The target is the small ribosomal subunit protein bS20 from Acidobacteriota, a protein that binds ribosomal RNA. The site considered here is largely helical and rich in arginine and lysine, with several hydrophobic side chains among them. The binder is a nanobody (VHH) of 116 residues.

Target sequence: MAKRTKSALKANRQNIKRRAHNRQMRSTLRSALKSIRASLDAKDLTGAKAALRRTVSIVDKMATKGIIHRNTAARYKSRIAGRLTKTAV

Starting nanobody: EVQLVESGGGLVQAGGSLRLSCAASGSTISTSRLGWYRQAPGKQRVVVASISSTGITDYSNSVKGRFTISRDNAKNTVYLQMNSLKPEDTAVYYCWLEDEYFEEYWGQGTQVTVSS

Structure prediction before any mutation:
């Protein structure tokens, strides 16, 4: 097969876009984790709680899109919640 | 996989000092929060000290002023300097690491025994 079909060219463009989106989602998660961790380490509970909603939303989106397994998403949320409990005490 | 190996435990007289070390492998500690927990016989494991990736420390009330946690990122090692030891400090001391994804890792523990 020396030539791509119109259908194959469209699928390739969508794959490139999908891979770029997935890289952006992973980068966004890494940033969110660093931010909430910085707040927790500084004992800034207000900042950590404010960041929690966004971080959980990112984790849930990644699981829905199949970028991470739902078990991985559940583990991140459980670990973050546990850290908030420990820091509040 | 991250592995933690404690050393420096032993038998010491009350009022004495010990320095615990915990060498990490399988990951750099530079982005990790580190700590020491202890478990006395018949008791639950409780936090003794922690140090953030940026050097912010926290201590339980029972050890404030006597214990100092420190980290050496170049040696991938965390330390607990224990001064003015008391018999109630007798416990198994565990090294603890929390990575940037909040995954926890534990060492095998090292026994510290403080005799009166």
């Amino acid at each position: 097969m020396a030539k791509r079909t119109k259908s194959a060219l469209k699928a390739n463009r969508q794959n490139i876009k999908r891979r770029a989106h997935n890289r952006q989602m992973r980068s966004t998660l890494r940033s969110a984790l660093k931010s909430i961790r910085a707040s927790l380490d500084a004992k800034d509970l207000t900042g950590a709680k404010a960041a929690l909603r966004r971080t959980v939303s990112i984790v849930d989106k990644m699981a829905t899109k199949g970028i991470i397994h739902r078990n991985t998403a559940a583990r991140y949320k459980s670990r973050i919640a546990g850290r908030l409990t420990k820091t509040a005490v | 996989e991250v592995q933690l190996v404690e050393s420096g435990g032993g038998l010491v007289q009350a009022g004495g000092s010990l320095r615990l070390s915990c060498a990490a492998s399988g990951s750099t500690i530079s982005t990790s929060r580190l700590g020491w927990y202890r478990q006395a016989p018949g008791k639950q494991r409780v936090v003794v000290a922690s140090i953030s990736s940026t050097g912010i420390t926290d201590y339980s009330n029972s050890v404030k002023g006597r214990f100092t946690i420190s980290r050496d990122n170049a040696k991938n090692t965390v330390y607990l300097q224990m001064n003015s030891l008391k018999p109630e400090d007798t416990a198994v001391y565990y090294c603890w690491l929390e990575d940037e994804y909040f995954e926890e890792y534990w060492g095998q523990g090292t026994q510290v025994t403080v005799s009166s």

Both chains are numbered sequentially, without an antibody numbering scheme. All structures and effects described here are predictions, untested by experiment. Each trial mutates the template, meaning the best design so far, and is compared with it.

In the starting design, F102 of the binder's CDR3 loop rests against target L33, I36, R37, L40, R79, I80 and R83. Nearby, binder E98, E103 and E104 form salt bridges with target arginines. CDR1 touches target R37 and R83, while CDR2 meets target D41 and K43.

Trial 1 tries E to Q at position 104, and predicted binding holds steady. The glutamate forms a salt bridge with target R79, whereas the neutral glutamine simply lies against that residue. Binder E100 also gains contact with target K34. The charge at position 104 therefore seems dispensable here, and the template stays as it is.

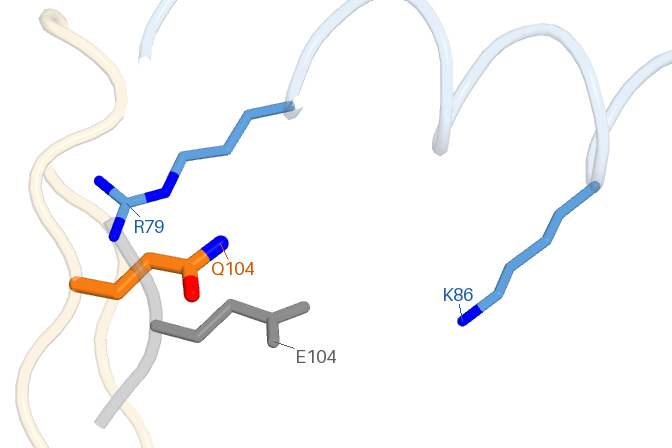
E to Q at position 104 beside target R79 and K86, with the old side chain in gray, the new one in orange and target residues in blue. Dashes in these pictures mark polar contacts in a single prediction; a bond that most other predictions lack is treated as absent in the text.

In trial 2, E to Y at position 100 leaves predicted affinity about the same. The glutamate only grazes target L33 and R37. The tyrosine settles against both and against R30, hydrogen-bonds to the R30 backbone, and adds a backbone hydrogen bond with R37. These contacts bring no net benefit, perhaps because they cost a negative charge near a basic surface. The mutation is not kept.

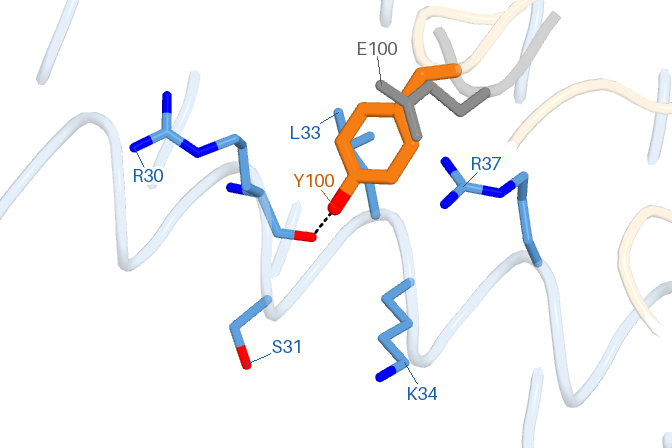
E to Y at position 100, with target R30, S31, L33, K34 and R37.

Introduced into the template in trial 3, F to D at position 102 produces a large loss in predicted binding. The phenylalanine covers target L33, I36, L40 and I80 and the flanking arginines, but the aspartate variant cannot be placed reliably on the target. A small carboxylate is presumably a poor substitute for a ring on this hydrophobic patch, however basic the surroundings.

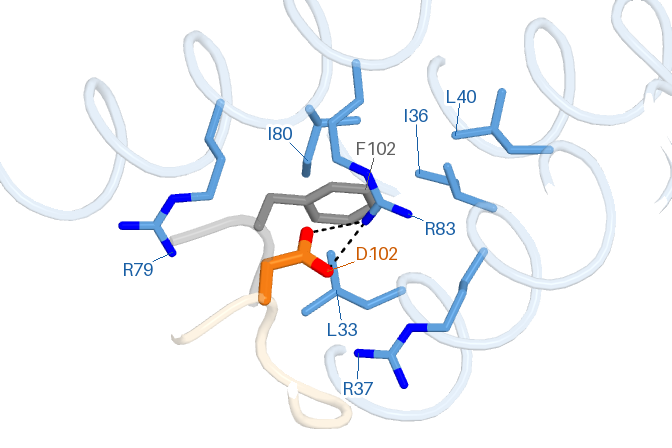
F to D at position 102, with target L33, I36, L40, I80 and neighbouring arginines.

In trial 4, F to W at position 102 improves modelled binding. The tryptophan keeps all of the phenylalanine's partners, reaches target Y76, hydrogen-bonds to the backbone of L33 and makes a backbone hydrogen bond with R79. The larger indole probably fills the patch better, and its NH offers a donor that phenylalanine lacks.

The surrounding interface also adjusts. Binder Y101 leaves target L33 and Y76 for K34, which binder E100 now touches too. Binder E103 gains a hydrogen bond to target Y76, and binder D58 loses its salt bridge with target K43. The W102 design becomes the template.

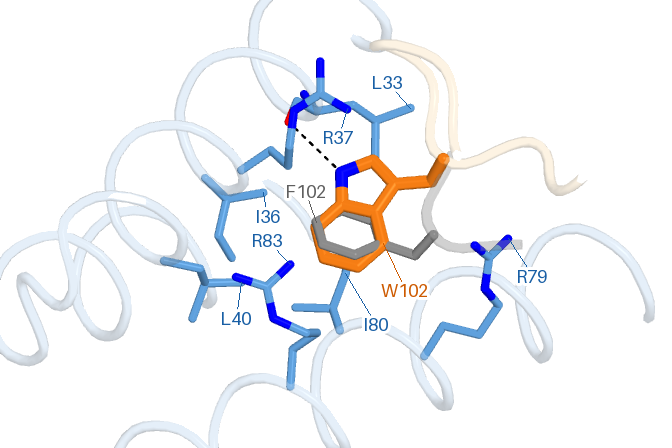
F to W at position 102, with target L33, I36, R37, L40, R79, I80 and R83.

Trial 5 tries R to Q at position 33, in CDR1, and predicted binding drops sharply. The binder's arginine lies against target R83, bringing like charges together. Removing that repulsion might seem helpful, yet the glutamine variant has no well-defined bound arrangement. The template's contacts do not explain the size of the loss.

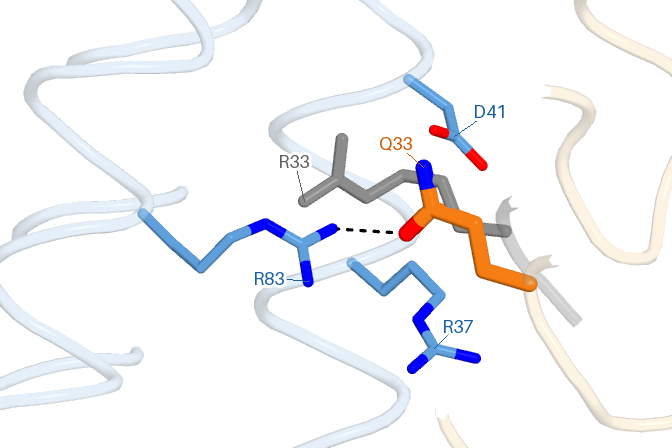
R to Q at position 33, with target R37, D41 and R83.

In trial 6, R to S at position 33 greatly lowers computed affinity. Serine is much shorter than the arginine that reaches target R83, and again no dependable complex emerges. Both results suggest that the arginine's length or its guanidinium group contributes more than the nearby positive charge costs. The template retains R33.

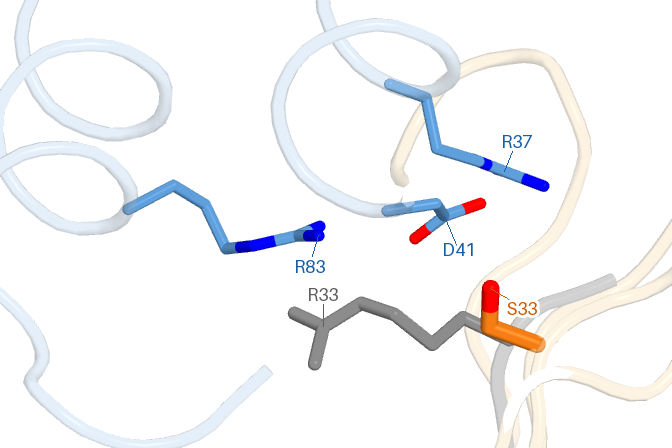
R to S at position 33, with target R37, D41 and R83.

Introduced together in trial 7, R to G at position 33, I to V at position 56, Y to I at position 101 and E to R at position 103 produce a large loss in predicted binding. G33 gives up target R83 and only brushes R37, while V56 loses a marginal contact with target D41. I101 keeps target R30 and K34 and adds L33. R103 forfeits the hydrogen bond to target Y76 and brings its positive charge close to R30. The changes at positions 33 and 103 are plausible causes, but this trial cannot separate them from the others, and none is kept.

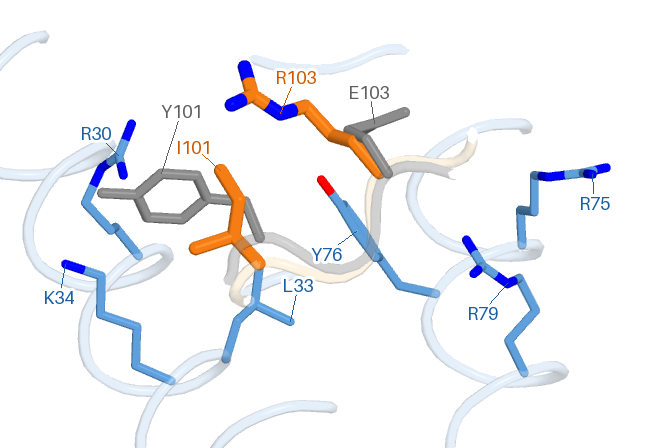
Y to I at position 101 and E to R at position 103, with target R30, L33, K34, R75, Y76 and R79.

In trial 8, E to D at position 98 improves predicted binding. In the current template, the glutamate forms salt bridges with target R37 and R79 and a backbone hydrogen bond with R37. Aspartate makes the same interactions, so the contacts alone do not explain the gain. Its shorter side chain may hold the carboxylate between the arginines at a smaller cost in flexibility. D98 joins W102 in the template.

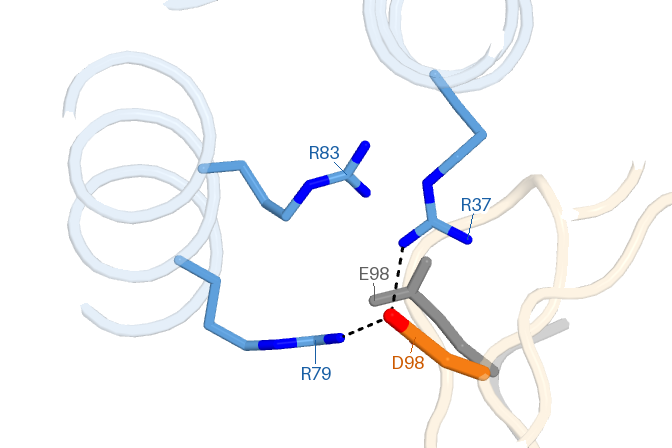
E to D at position 98, with target R37, R79 and R83.

Trial 9 tries Y to E at position 101, and modelled binding drops. The tyrosine rests on target R30 and K34, whereas the glutamate keeps only R30 and forms a salt bridge with it. Binder E100 and E103 also gain salt bridges, with target K34 and R75 respectively. These ion pairs apparently fail to repay the lost packing, possibly because water competes well for charged groups.

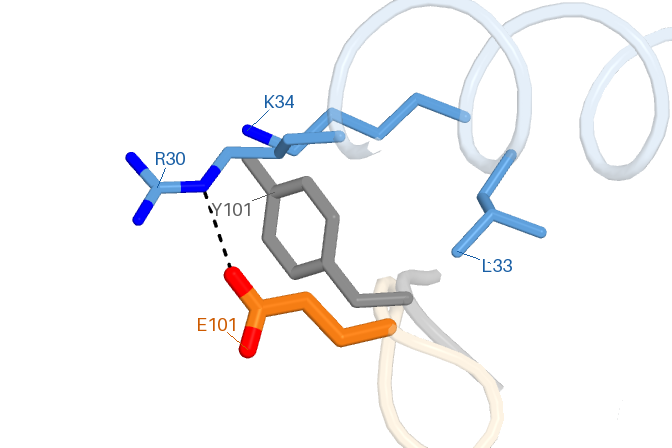
Y to E at position 101, with target R30, L33 and K34.

In trial 10, D to N at position 98 lowers predicted affinity steeply. Asparagine preserves the backbone hydrogen bond with target R37, but the salt bridges with R37 and R79 give way to a hydrogen bond with R37 alone. Because the two side chains are nearly the same size, the result points to the negative charge as the important feature. This contrasts with position 104, where neutralisation makes little difference.

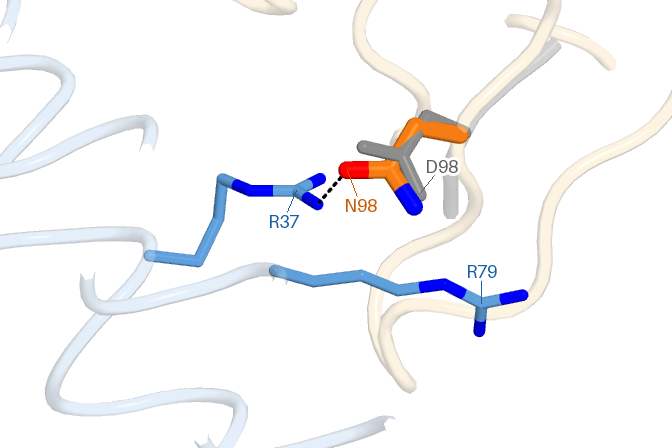
D to N at position 98, with target R37 and R79.

Introduced into the template in trial 11, D to Q at position 99 produces a loss in computed binding. The backbone hydrogen bond with target R37 survives, and binder R33 and V47 gain contacts with the target's terminal V89. Nothing in these contacts accounts for the decline. The aspartate may help to shape the loop or add general attraction to the basic site.

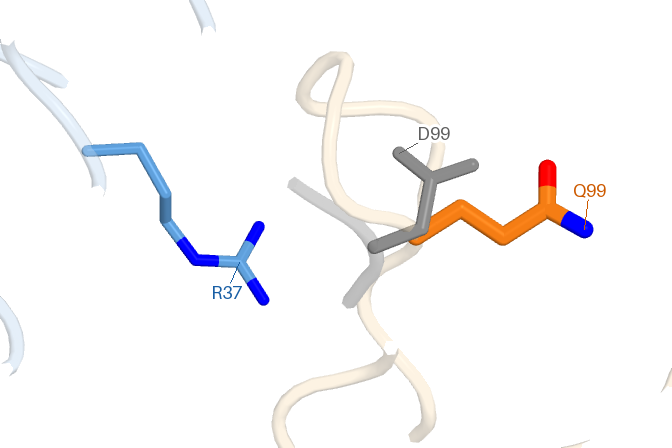
D to Q at position 99, with target R37.

In trial 12, Y to I at position 101 severely weakens predicted binding. Whereas the tyrosine lies along target R30 and K34, the isoleucine variant finds no convincing placement. Hydrophobicity alone thus seems insufficient here. A side chain that branches next to the backbone may lack the necessary reach or disturb the loop beside W102.

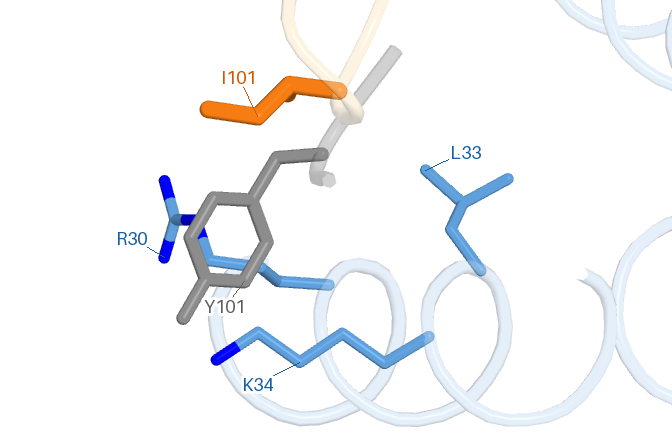
Y to I at position 101, with target R30, L33 and K34.

Trial 13 tries D to Y at position 99, and predicted binding falls far below that of the template. The aspartate makes a backbone hydrogen bond with target R37, but the variant's complex is too uncertain for its contacts to be read. Both replacements at this position remove a charge and add bulk, so either property could be responsible. D99 stays.

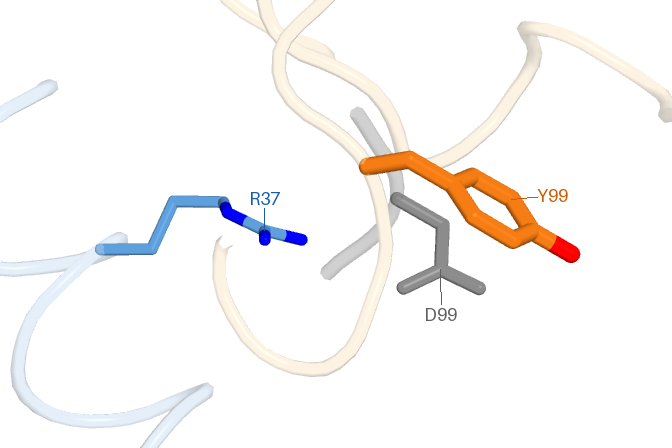
D to Y at position 99, with target R37.

In trial 14, S to D at position 53, in CDR2, greatly lowers expected affinity. The serine hydrogen-bonds to target D41, and aspartate replaces that bond with a close approach of negative charges. Binder I56 shifts from target K43 to D41, and binder R33 loses its packing against target R83. Local repulsion is the likely cause: although the site is basic overall, this part of CDR2 faces an acid.

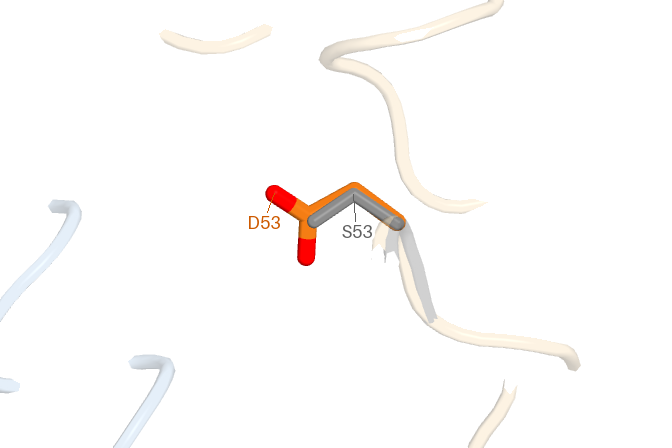
S to D at position 53, with the old binder superimposed on the new pose.

Introduced together in trial 15, I to V at position 29, I to S at position 56, Y to M at position 101 and E to W at position 104 produce a gain in predicted binding. Position 29 has no consistent contact with the target before or after. S56 exchanges packing against target K43 for a hydrogen bond to the backbone of D41. Target K43 now makes a backbone hydrogen bond with binder T57 and recovers its salt bridge with binder D58.

In CDR3, M101 keeps contact with target R30 but not K34. W104 still lies against target R79 but lacks the glutamate's salt bridges with R75 and R79. Binder E103 now pairs with target R75, while binder D98 loses its bridge to target R79. The new polar network around CDR2 may outweigh the losses, although no single mutation can be credited. All four enter the template.

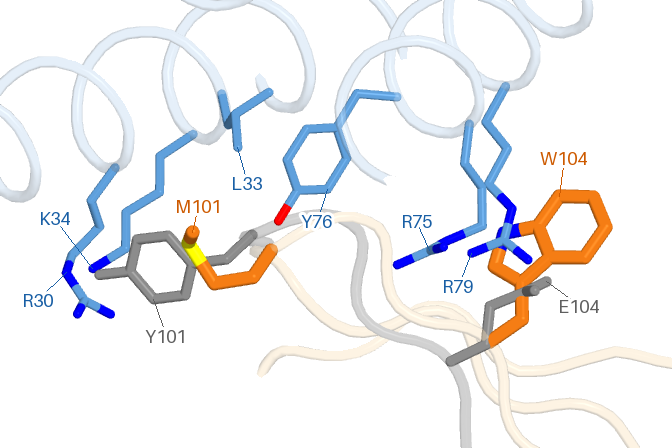
Y to M at position 101 and E to W at position 104, with target R30, L33, K34, R75, Y76 and R79.

In trial 16, the combination of S to A at position 52, S to D at position 56, D to P at position 58 and W to Y at position 102 greatly weakens modelled binding. In the template, S52 and S56 engage target D41, D58 pairs with target K43, and W102 covers the hydrophobic patch. The variant yields no trustworthy bound structure. An acid near target D41, the loss of a partner for K43 and a smaller, hydroxyl-bearing ring could each contribute. The template is unchanged.

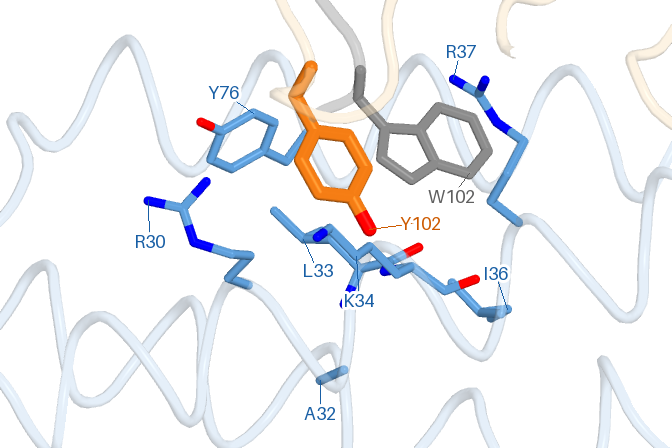
W to Y at position 102, with the variant superimposed on the earlier design's pose near target L33, I36, R37 and Y76.

The best design overall is that of trial 15, which carries V29, S56, D98, M101, W102 and W104. It is predicted to bind far better than the starting nanobody, although confidence in its interface is only moderate.

Final nanobody: EVQLVESGGGLVQAGGSLRLSCAASGSTVSTSRLGWYRQAPGKQRVVVASISSTGSTDYSNSVKGRFTISRDNAKNTVYLQMNSLKPEDTAVYYCWLDDEMWEWYWGQGTQVTVSS

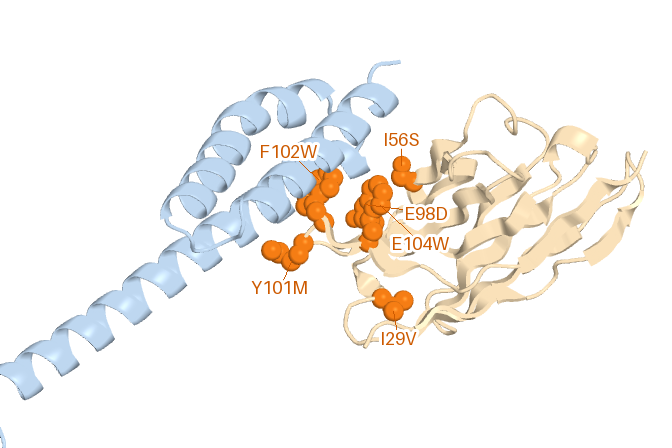
The final complex, with the target in pale blue, the binder in pale orange and side chains that differ from the start as orange spheres.

For this target, the predictions favor a large aromatic anchor surrounded by carefully placed charges. The anchor is position 102, where tryptophan is the best residue tried on the patch formed by target L33, I36, L40 and I80. Position 98 favors an acid, preferably aspartate, facing target R37, and position 99 also fares best as aspartate. Arginine is preferred at position 33, where it forms a salt bridge with target D41 in the final complex. In CDR2, the best design presents small polar side chains to target D41 and an acid to target K43. Positions 100 and 104 are more permissive, while position 101 accommodates tyrosine or, at least alongside other mutations, methionine against target R30.

The predictions disfavor a small acid at the anchor, neutral replacements at positions 33, 98 and 99, isoleucine or glutamate at position 101, and an acid at position 53. Negative charge appears useful only where the local target surface suits it, and additional contacts do not by themselves raise predicted affinity.